Side-chain substitutions in a nanobody against a YigZ family protein

The starting design is a 126-residue nanobody, modelled with its CDR3 loop lying against a helix of a YigZ family protein from Bacilli bacterium. Every structure and outcome here is computed, and none comes from a binding experiment.

Target sequence, possibly one domain of the protein: MYLAIKQYTEIELIINKSRFIAQINRAETEEEALEFIKQIKKKHYNATHNCSCYIIGPDKMIQKQNDDGEPSGTAGIPMIEVLRKNNLTDTVVVVTRYFGGIKLGASGLIRAYSQAVSEAIKASGIIEKKLMRLIDVHFDYSLIGLLEHKLSSYEVINRTYLEKVCFTYRIDEDKVQAFLAYLIDLTNNNIKYELKDFTLCEVDYLGTLSA

Starting nanobody: EVQLLESGGGLVQAGDSLRLSCAASGRISSNQAMGWFRQAPGKEREFVAAINRRDGSTYYADSVKGRFTISRDNAKNTVYLQMNSLKPEDTAIYYCAAKRLFFPGSTYTADEFNYWGQGTQVTVSS

This is the structural model for those sequences.
Amino acid sequence: MYLAIKQYTEIELIINKSRFIAQINRAETEEEALEFIKQIKKKHYNATHNCSCYIIGPDKMIQKQNDDGEPSGTAGIPMIEVLRKNNLTDTVVVVTRYFGGIKLGASGLIRAYSQAVSEAIKASGIIEKKLMRLIDVHFDYSLIGLLEHKLSSYEVINRTYLEKVCFTYRIDEDKVQAFLAYLIDLTNNNIKYELKDFTLCEVDYLGTLSA
Amino acid sequence: EVQLLESGGGLVQAGDSLRLSCAASGRISSNQAMGWFRQAPGKEREFVAAINRRDGSTYYADSVKGRFTISRDNAKNTVYLQMNSLKPEDTAIYYCAAKRLFFPGSTYTADEFNYWGQGTQVTVSS
């Protein structure tokens, strides 16, 4: 299963007068992740710390984290652990800290960096990449009401109204056989269908977020 | 490897409109942005506009805001620059460019863009 953040997101937390600015983005290669980190370090060159982490690839083989001058293990590791707990890949995050004059201690830093990443993920949202199939379903006009009512939860991407009606559905590839079985039963096999091409799509992931 | 091909330049009168196209070939990441720079004779290349390929967000130089519109057709791997209310100071070679990684707050200097087209001439007469 492939999960990634939905979009670039920036959030700010203030903890004991320190500012923690989390910036999270999609990165599909290590070069992209390093470029993101570089640009943020350039923008926030006056910050006390620019801590970072990333996980790259469908197999998550590239994983890196950096405390950037925070005490060892207090920033990068808490940050990347949030990515791991949410099963994210192709994701880079930088948390920039401007010191506010009040020390947080090691446990306070761990909580702050973890919270910054978790809030950034929550604000971005998560997507899943799914293989989707297009299915043309041809039927008589008398069945429009039935199909629109009973199949209202399914995504229709095109409708044509010629001699017969044709709705084009976009269905998870692993659910195509169940969809067809339901469709045939619902209509007493008074429809014709055609399996079209499939494509990889990003869909909102509605599972539980982890801290 | 990414190759960029501009088209649509030409000679127009002040106040006219013109549309530039930039077709990309090769692999382009959804995280990349495409955009336009321009260079008048004797001047540095200056940023004009950019669009993020993933979410379609757009960015404009102050000198063209309200007059120019950048858009995309991801299926054709193409971006467009609609230039309205053209002025003689818009005269330049317009270069299509692509940036390896883009996010809000990125800088738009020429050294931040990794791929460049050969340019198309736009001339605006008074």
């Amino acid at each position: 299963m492939y999960l990634a953040i939905k979009q670039y997101t920036e959030i700010e937390l203030i903890i004991n007068k320190s500012r923690f600015i989390a910036q999270i983005n999609r990165a599909e290669t290590e070069e992209e992740a390093l470029e993101f980190i570089k640009q943020i370090k350039k923008k926030h060159y006056n910050a006390t710390h620019n801590c970072s982490c990333y996980i790259i690839g469908p197999d998550k083989m590239i994983q890196k984290q950096n405390d950037d001058g925070e005490p060892s293990g207090t920033a990068g590791i808490p940050m990347i652990e949030v990515l791991r707990k949410n099963n994210l890949t192709d994701t880079v995050v930088v948390v920039t800290r401007y010191f506010g004059g009040i020390k947080l201690g090691a446990s306070g830093l761990i909580r702050a960096y973890s919270q910054a990443v978790s809030e950034a993920i929550k604000a971005s949202g998560i997507i899943e990449k799914k293989l989707m199939r297009l299915i043309d379903v041809h039927f008589d006009y008398s069945l429009i009401g039935l199909l629109e009512h009973k199949l209202s939860s399914y995504e229709v991407i095109n409708r044509t109204y010629l001699e017969k009606v044709c709705f084009t559905y976009r269905i998870d590839e692993d659910k195509v056989q169940a969809f067809l079985a339901y469709l045939i039963d619902l209509t007493n096999n008074n429809i014709k269908y055609e399996l079209k091409d499939f494509t990889l799509c990003e869909v909102d992931y509605l599972g539980t977020l982890s801290a | 490897e990414v190759q960029l091909l501009e088209s649509g330049g030409g000679l127009v009168q002040a106040g006219d409109s013109l549309r530039l196209s930039c077709a990309a070939s090769g692999r382009i990441s959804s995280n990349q942005a495409m955009g336009w720079f321009r260079q008048a004779p004797g001047k540095e290349r200056e940023f004009v506009a950019a669009i993020n390929r993933r979410d379609g967000s757009t960015y404009y130089a102050d000198s063209v805001k309200g007059r120019f519109t950048i858009s995309r057709d991801n299926a054709k791997n193409t971006v467009y620059l609609q230039m309205n209310s053209l002025k003689p100071e818009d005269t330049a070679i317009y270069y299509c460019a692509a940036k390896r990684l883009f996010f809000p707050g990125s800088t738009y200097t020429a050294d931040e863009f990794n791929y460049w087209g050969q340019g198309t001439q736009v001339t605006v007469s008074s």

Numbering runs sequentially along each chain, not by an antibody scheme. CDR3 meets the target helix from Glu32 to Lys42 and also reaches Tyr8 in a target loop, while CDR1 hydrogen bonds to the target's Arg26 backbone, Glu28 and Glu32. All substitutions are in the nanobody. Each round is built on and compared with the reference, the best design so far.

Problem: Round 1 makes K99L+L101R in CDR3. Lys99 grazes the target's Gln39, and Leu101 packs against Glu32, Glu35 and Phe36 on the target helix. What follows?

Solution: The variant is predicted to bind far worse and has no reliable pose. Arginine might seem to suit the glutamates, but it would also put a charge against Phe36. Either substitution could be responsible.

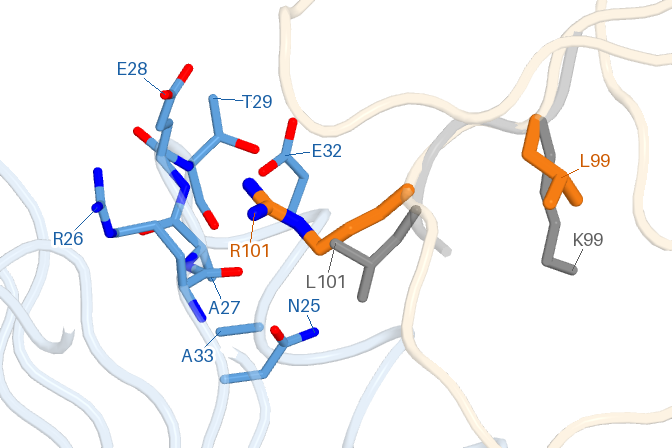
K99L+L101R laid onto the reference pose near target Glu28 and Glu32, with old side chains gray, new ones orange and target residues blue. Only one of the repeated predictions is pictured each time, with dashes for its possible hydrogen bonds; some don't hold up in repeat predictions, and the text doesn't count them.

Problem: Round 2 tries R54F+S106T. Arg54 in CDR2 sits near the like-charged target Arg26, and Ser106 in CDR3 hydrogen bonds to target Gln39. How does the pair fare?

Solution: Predicted binding is reduced, and the model cannot place the nanobody with confidence. Removing an apparent repulsion does not pay off in this pairing, and no contacts are available to show why.

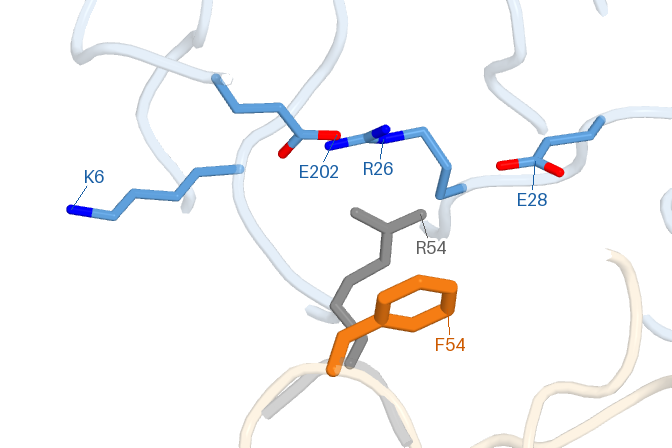
R54F laid onto the reference pose, with target Arg26, Glu28 and Glu202.

Problem: Phe103 in CDR3 nestles among the target's Tyr8, Phe36, Gln39 and Ile40. What does F103L do in round 3?

Solution: It is predicted to diminish binding sharply, leaving no dependable pose. Leucine is also hydrophobic, so this patch probably needs the size and flat face of the ring.

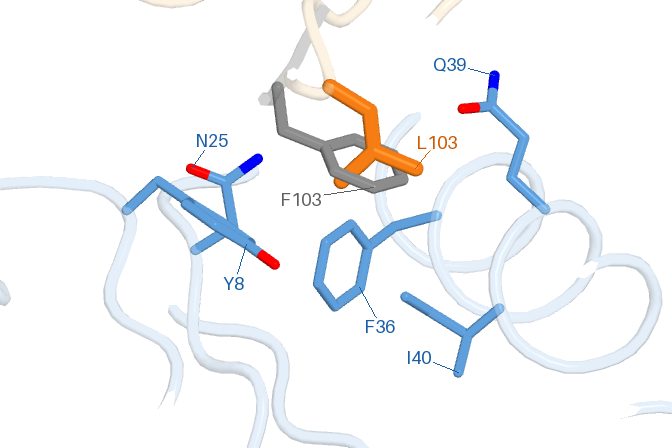
F103L beside target Tyr8, Phe36, Gln39 and Ile40.

Problem: Round 4 makes L101I, where the leucine rests on target Glu32, Glu35 and Phe36. How does its isomer compare?

Solution: It is predicted to bind better and becomes the reference. Ile101 keeps the same partners. The nanobody's Glu112 now packs on target Gln39, while Ser29 loses its bond to target Glu28 and Asn31 its packing on target Arg26. Branching closer to the backbone may steady the loop or fit the helix more snugly.

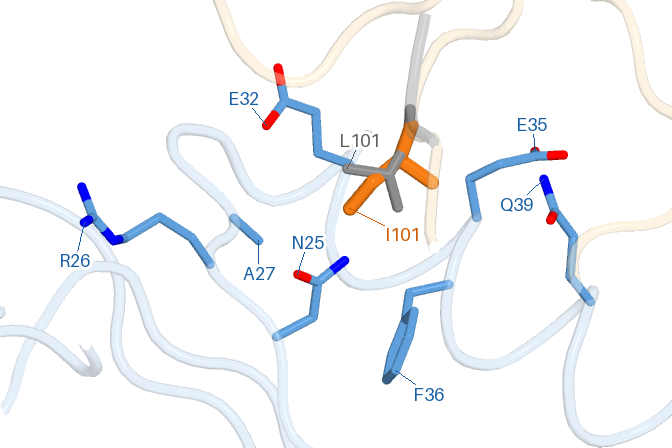
L101I with target Glu32, Glu35 and Phe36.

Problem: Round 5 brings G105P+E112Q to CDR3. Gly105 brushes target Lys43, and Glu112 packs on target Gln39 and forms a salt bridge with Lys42. What is the effect?

Solution: Predicted binding is reduced. Pro105 makes no lasting contact, and Gln112 loses the salt bridge but packs on Gln39 and adds a backbone hydrogen bond to it. The nanobody's Asn31 shifts from target Glu32 toward Asn25 and Arg26. Proline may constrain the loop awkwardly, though its effect is not isolated.

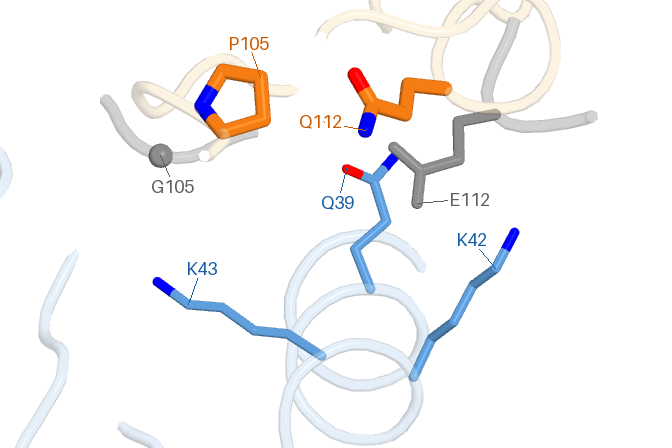
G105P+E112Q near target Gln39, Lys42 and Lys43.

Problem: Pro104 in CDR3 lies against the target's Tyr8. What happens with P104L in round 6?

Solution: The variant scores far below the reference, with no trustworthy pose. Proline likely both packs on the aromatic ring and shapes the backbone beside the nanobody's Phe103.

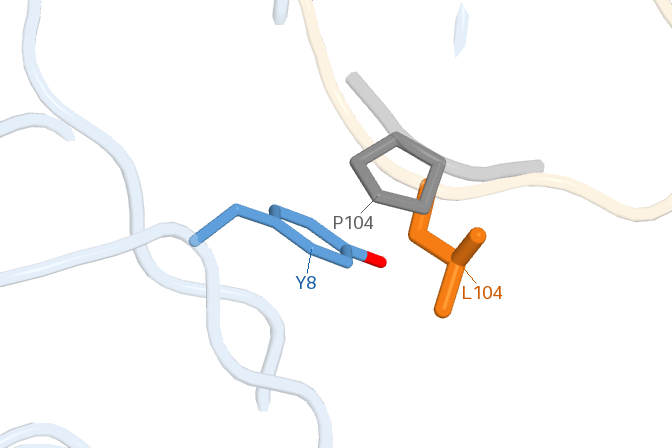
P104L next to target Tyr8.

Problem: Round 7 combines N31V+P104R. Asn31 in CDR1 hydrogen bonds to target Glu32, and Pro104 contacts target Tyr8. How does this turn out?

Solution: It is predicted to bind far worse, and its placement is uncertain. Valine cannot make the side-chain hydrogen bond, but losing the proline may be enough, as round 6 suggests.

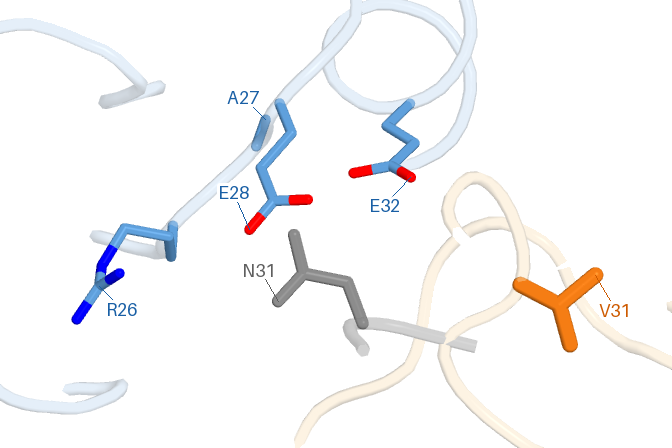
N31V laid onto the reference pose, near target Arg26, Glu28 and Glu32.

Problem: Round 8 makes N52Y+R100V. Asn52 in CDR2 has no stable contact with the target. Arg100 in CDR3 packs along target Glu31, Glu32 and Glu35, forming a salt bridge with Glu35. What results?

Solution: The pair is predicted to boost binding, and both substitutions enter the reference. Val100 packs on Glu31 and Glu32 without a salt bridge, and Tyr52 still makes no steady contact. Packing seems sufficient at position 100, though either change could supply the gain.

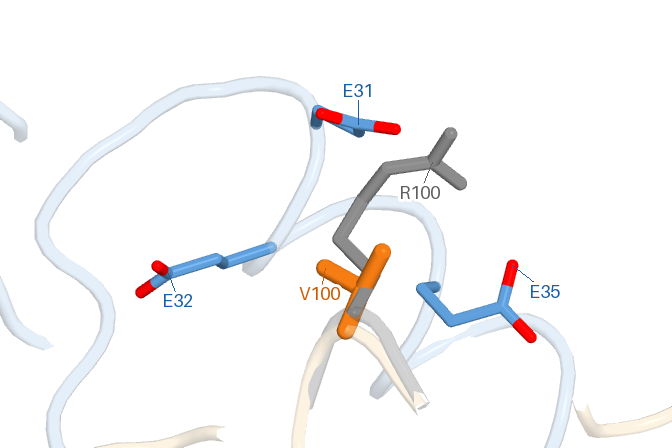
R100V against target Glu31, Glu32 and Glu35.

Problem: Round 9 tests I101T+G105R. Ile101 sits on target Glu32, Glu35 and Phe36, and Gly105 skims target Lys43. How does the variant compare?

Solution: Predicted binding is essentially unchanged, so the reference stays. Thr101 keeps Glu35 and Phe36, while Arg105 finds no steady partner. The nanobody's Glu112 trades its Lys42 salt bridge and Gln39 packing for a backbone bond to Gln39. Threonine branches like isoleucine, which may be why it is tolerated.

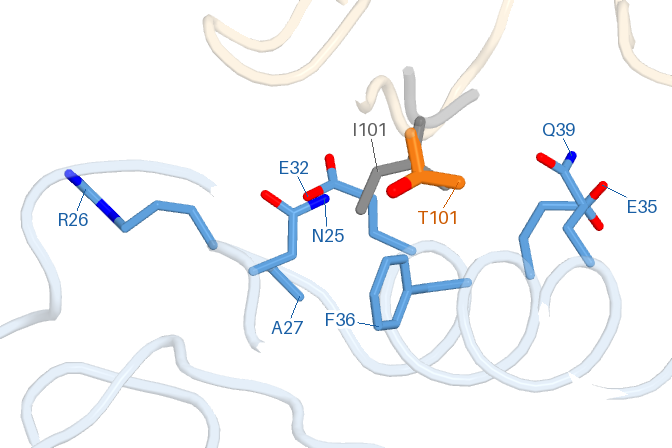
I101T with target Glu32, Glu35 and Phe36.

Problem: In the current reference, Lys99 hydrogen bonds to target Gln39. What does K99G do in round 10?

Solution: Predicted binding is greatly reduced, and no convincing pose emerges. Glycine removes the side-chain donor and may also loosen the base of CDR3.

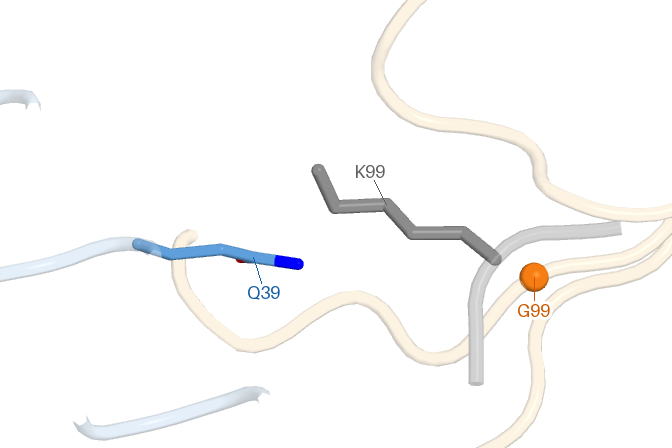
K99G near target Gln39.

Problem: Round 11 makes I101F+D111E. Ile101 packs on target Glu32, Glu35 and Phe36, and Asp111 in CDR3 forms a salt bridge with target Lys42. What is the outcome?

Solution: The variant scores far below the reference and cannot be placed reliably. Since glutamate preserves the charge, crowding by the ring at 101 is the likelier cause, but neither change is tested alone.

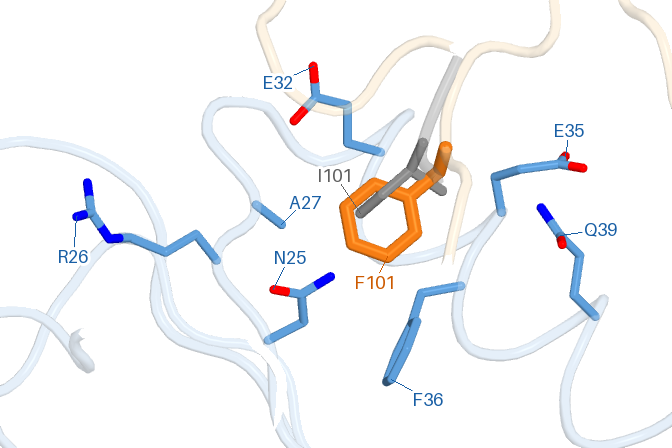
I101F beside target Glu32, Glu35 and Phe36.

Problem: Glu112 packs on target Gln39 and pairs with target Lys42. What comes of E112L in round 12?

Solution: Predicted binding stays about level, and the reference is kept. Leu112 only grazes the target's Glu35, Gln39 and Lys42. The salt bridge appears dispensable, perhaps because water competes for exposed charges. This also makes the lost charge a weaker suspect in round 5.

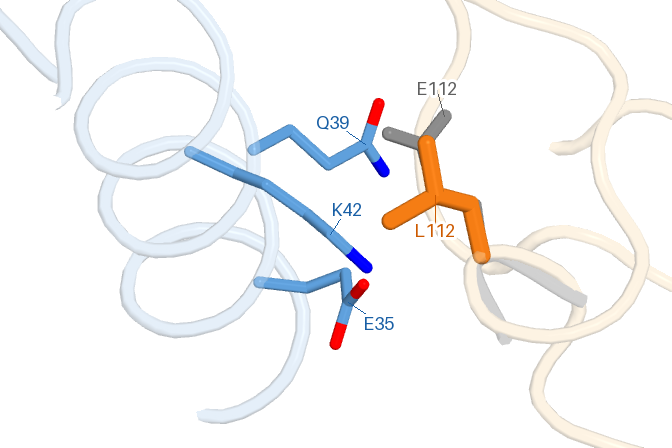
E112L near target Glu35, Gln39 and Lys42.

Problem: Val100 rests on target Glu31 and Glu32. How does V100L fare in round 13?

Solution: It scores about level with the reference and is not adopted. Leu100 also reaches target Glu35, while the nanobody's Asn31 stops packing on Glu32. The position seems to have spare room that brings little when filled.

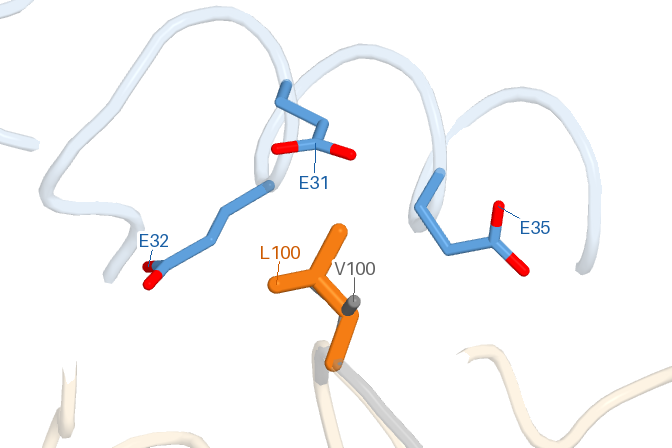
V100L against target Glu31, Glu32 and Glu35.

Problem: Round 14 pairs K99R+D111Q. Lys99 hydrogen bonds to target Gln39, and Asp111 forms a salt bridge with target Lys42. What do they do together?

Solution: Predicted binding is improved, and both are carried forward. Arg99 keeps the bond to Gln39, and Gln111 barely reaches Lys42. The nanobody's Glu112 also gives up Lys42 and bonds to Gln39 through its backbone, while Arg54 gains a salt bridge with target Glu28. A small shift in seating may explain the gain, which cannot be assigned to either substitution.

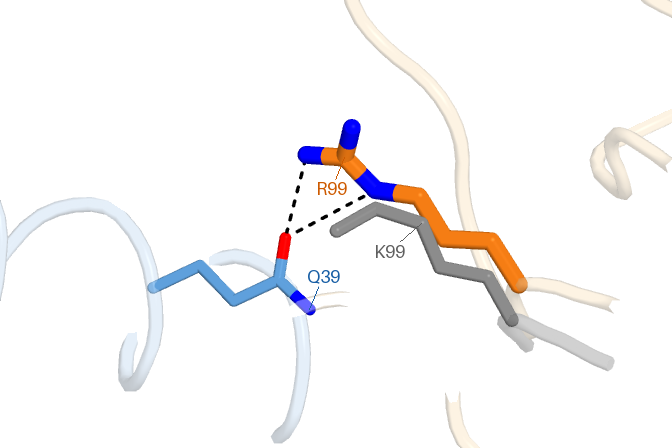
K99R with target Gln39.

Problem: Round 15 makes I101M+Y115F. Ile101 now packs on target Ala27 as well as Glu32, Glu35 and Phe36, and Tyr115 in CDR3 lightly touches target Glu31. What follows?

Solution: The variant is predicted to bind worse. Met101 loses Ala27 but adds a backbone bond to target Gln39, and Phe115 has no steady contact. The nanobody's Arg54 loses its salt bridges to target Glu28 and Glu202, and Phe102 loses its backbone bond to target Asn25. The longer methionine may reseat the loop, although Y115F could contribute.

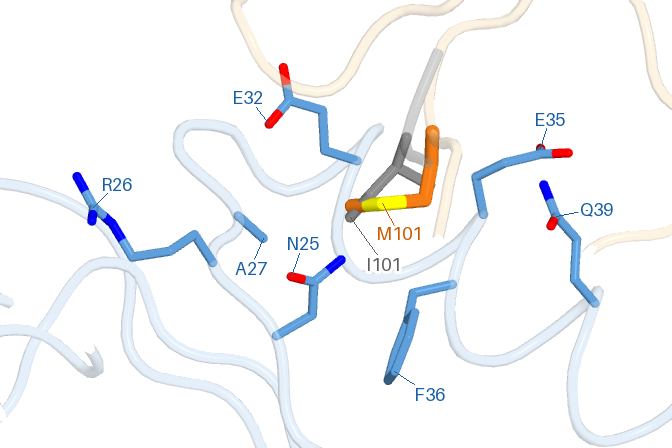
I101M among target Ala27, Glu32, Glu35, Phe36 and Gln39.

Problem: Arg99 hydrogen bonds to target Gln39. What is the effect of R99Y in round 16?

Solution: It is predicted to diminish binding greatly. Tyr99 hardly contacts Gln39, and the nanobody loses the links from Arg54 to target Glu28 and from Phe102 to target Asn25. Its Glu112 regains Lys42 but sits near the like-charged target Glu35. A rigid ring apparently cannot stand in for a flexible, positively charged donor.

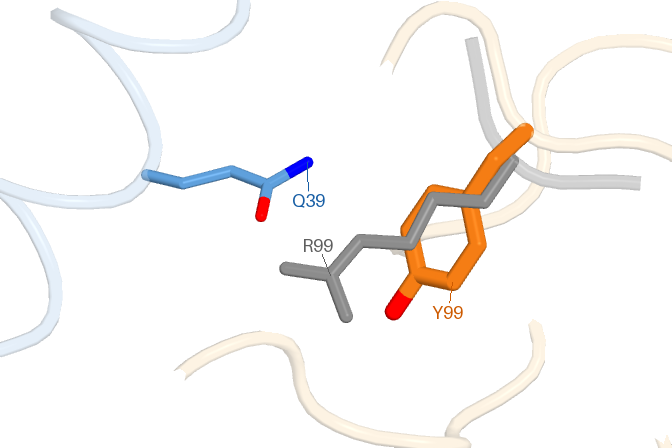
R99Y beside target Gln39.

The best design overall comes from round 14 and carries N52Y+K99R+R100V+L101I+D111Q. It is predicted to bind far better than the start, with a confidently modelled interface.

Final nanobody: EVQLLESGGGLVQAGDSLRLSCAASGRISSNQAMGWFRQAPGKEREFVAAIYRRDGSTYYADSVKGRFTISRDNAKNTVYLQMNSLKPEDTAIYYCAARVIFFPGSTYTAQEFNYWGQGTQVTVSS

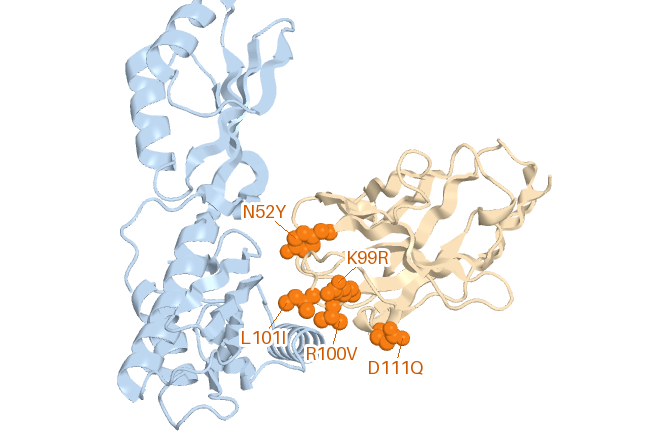
The final complex, with the target pale blue, the nanobody pale orange and side chains that differ from the start as orange spheres.

For this target, the predictions favor a CDR3 that fits closely against the helix. They favor an aromatic Phe103 in the patch formed by target Tyr8, Phe36, Gln39 and Ile40, with Pro104 against Tyr8. Position 101 suits a compact, branched side chain over target Phe36, preferably isoleucine. Position 99 suits arginine or lysine bonding to target Gln39, and valine or leucine serves at 100. Around this core, the final model has nanobody Ser29 and Asn31 bonded to target Glu32, Asn114 to target Glu35, and Arg54 paired with target Glu28 and Glu202.

The predictions argue against shrinking Phe103, replacing Pro104, or putting glycine or tyrosine at 99. Long or bulky residues at 101 also fare poorly, though only in paired substitutions. Salt bridges to target Glu35 and Lys42 appear optional, so the acidic stretch of this helix is no reason by itself to add positive charge.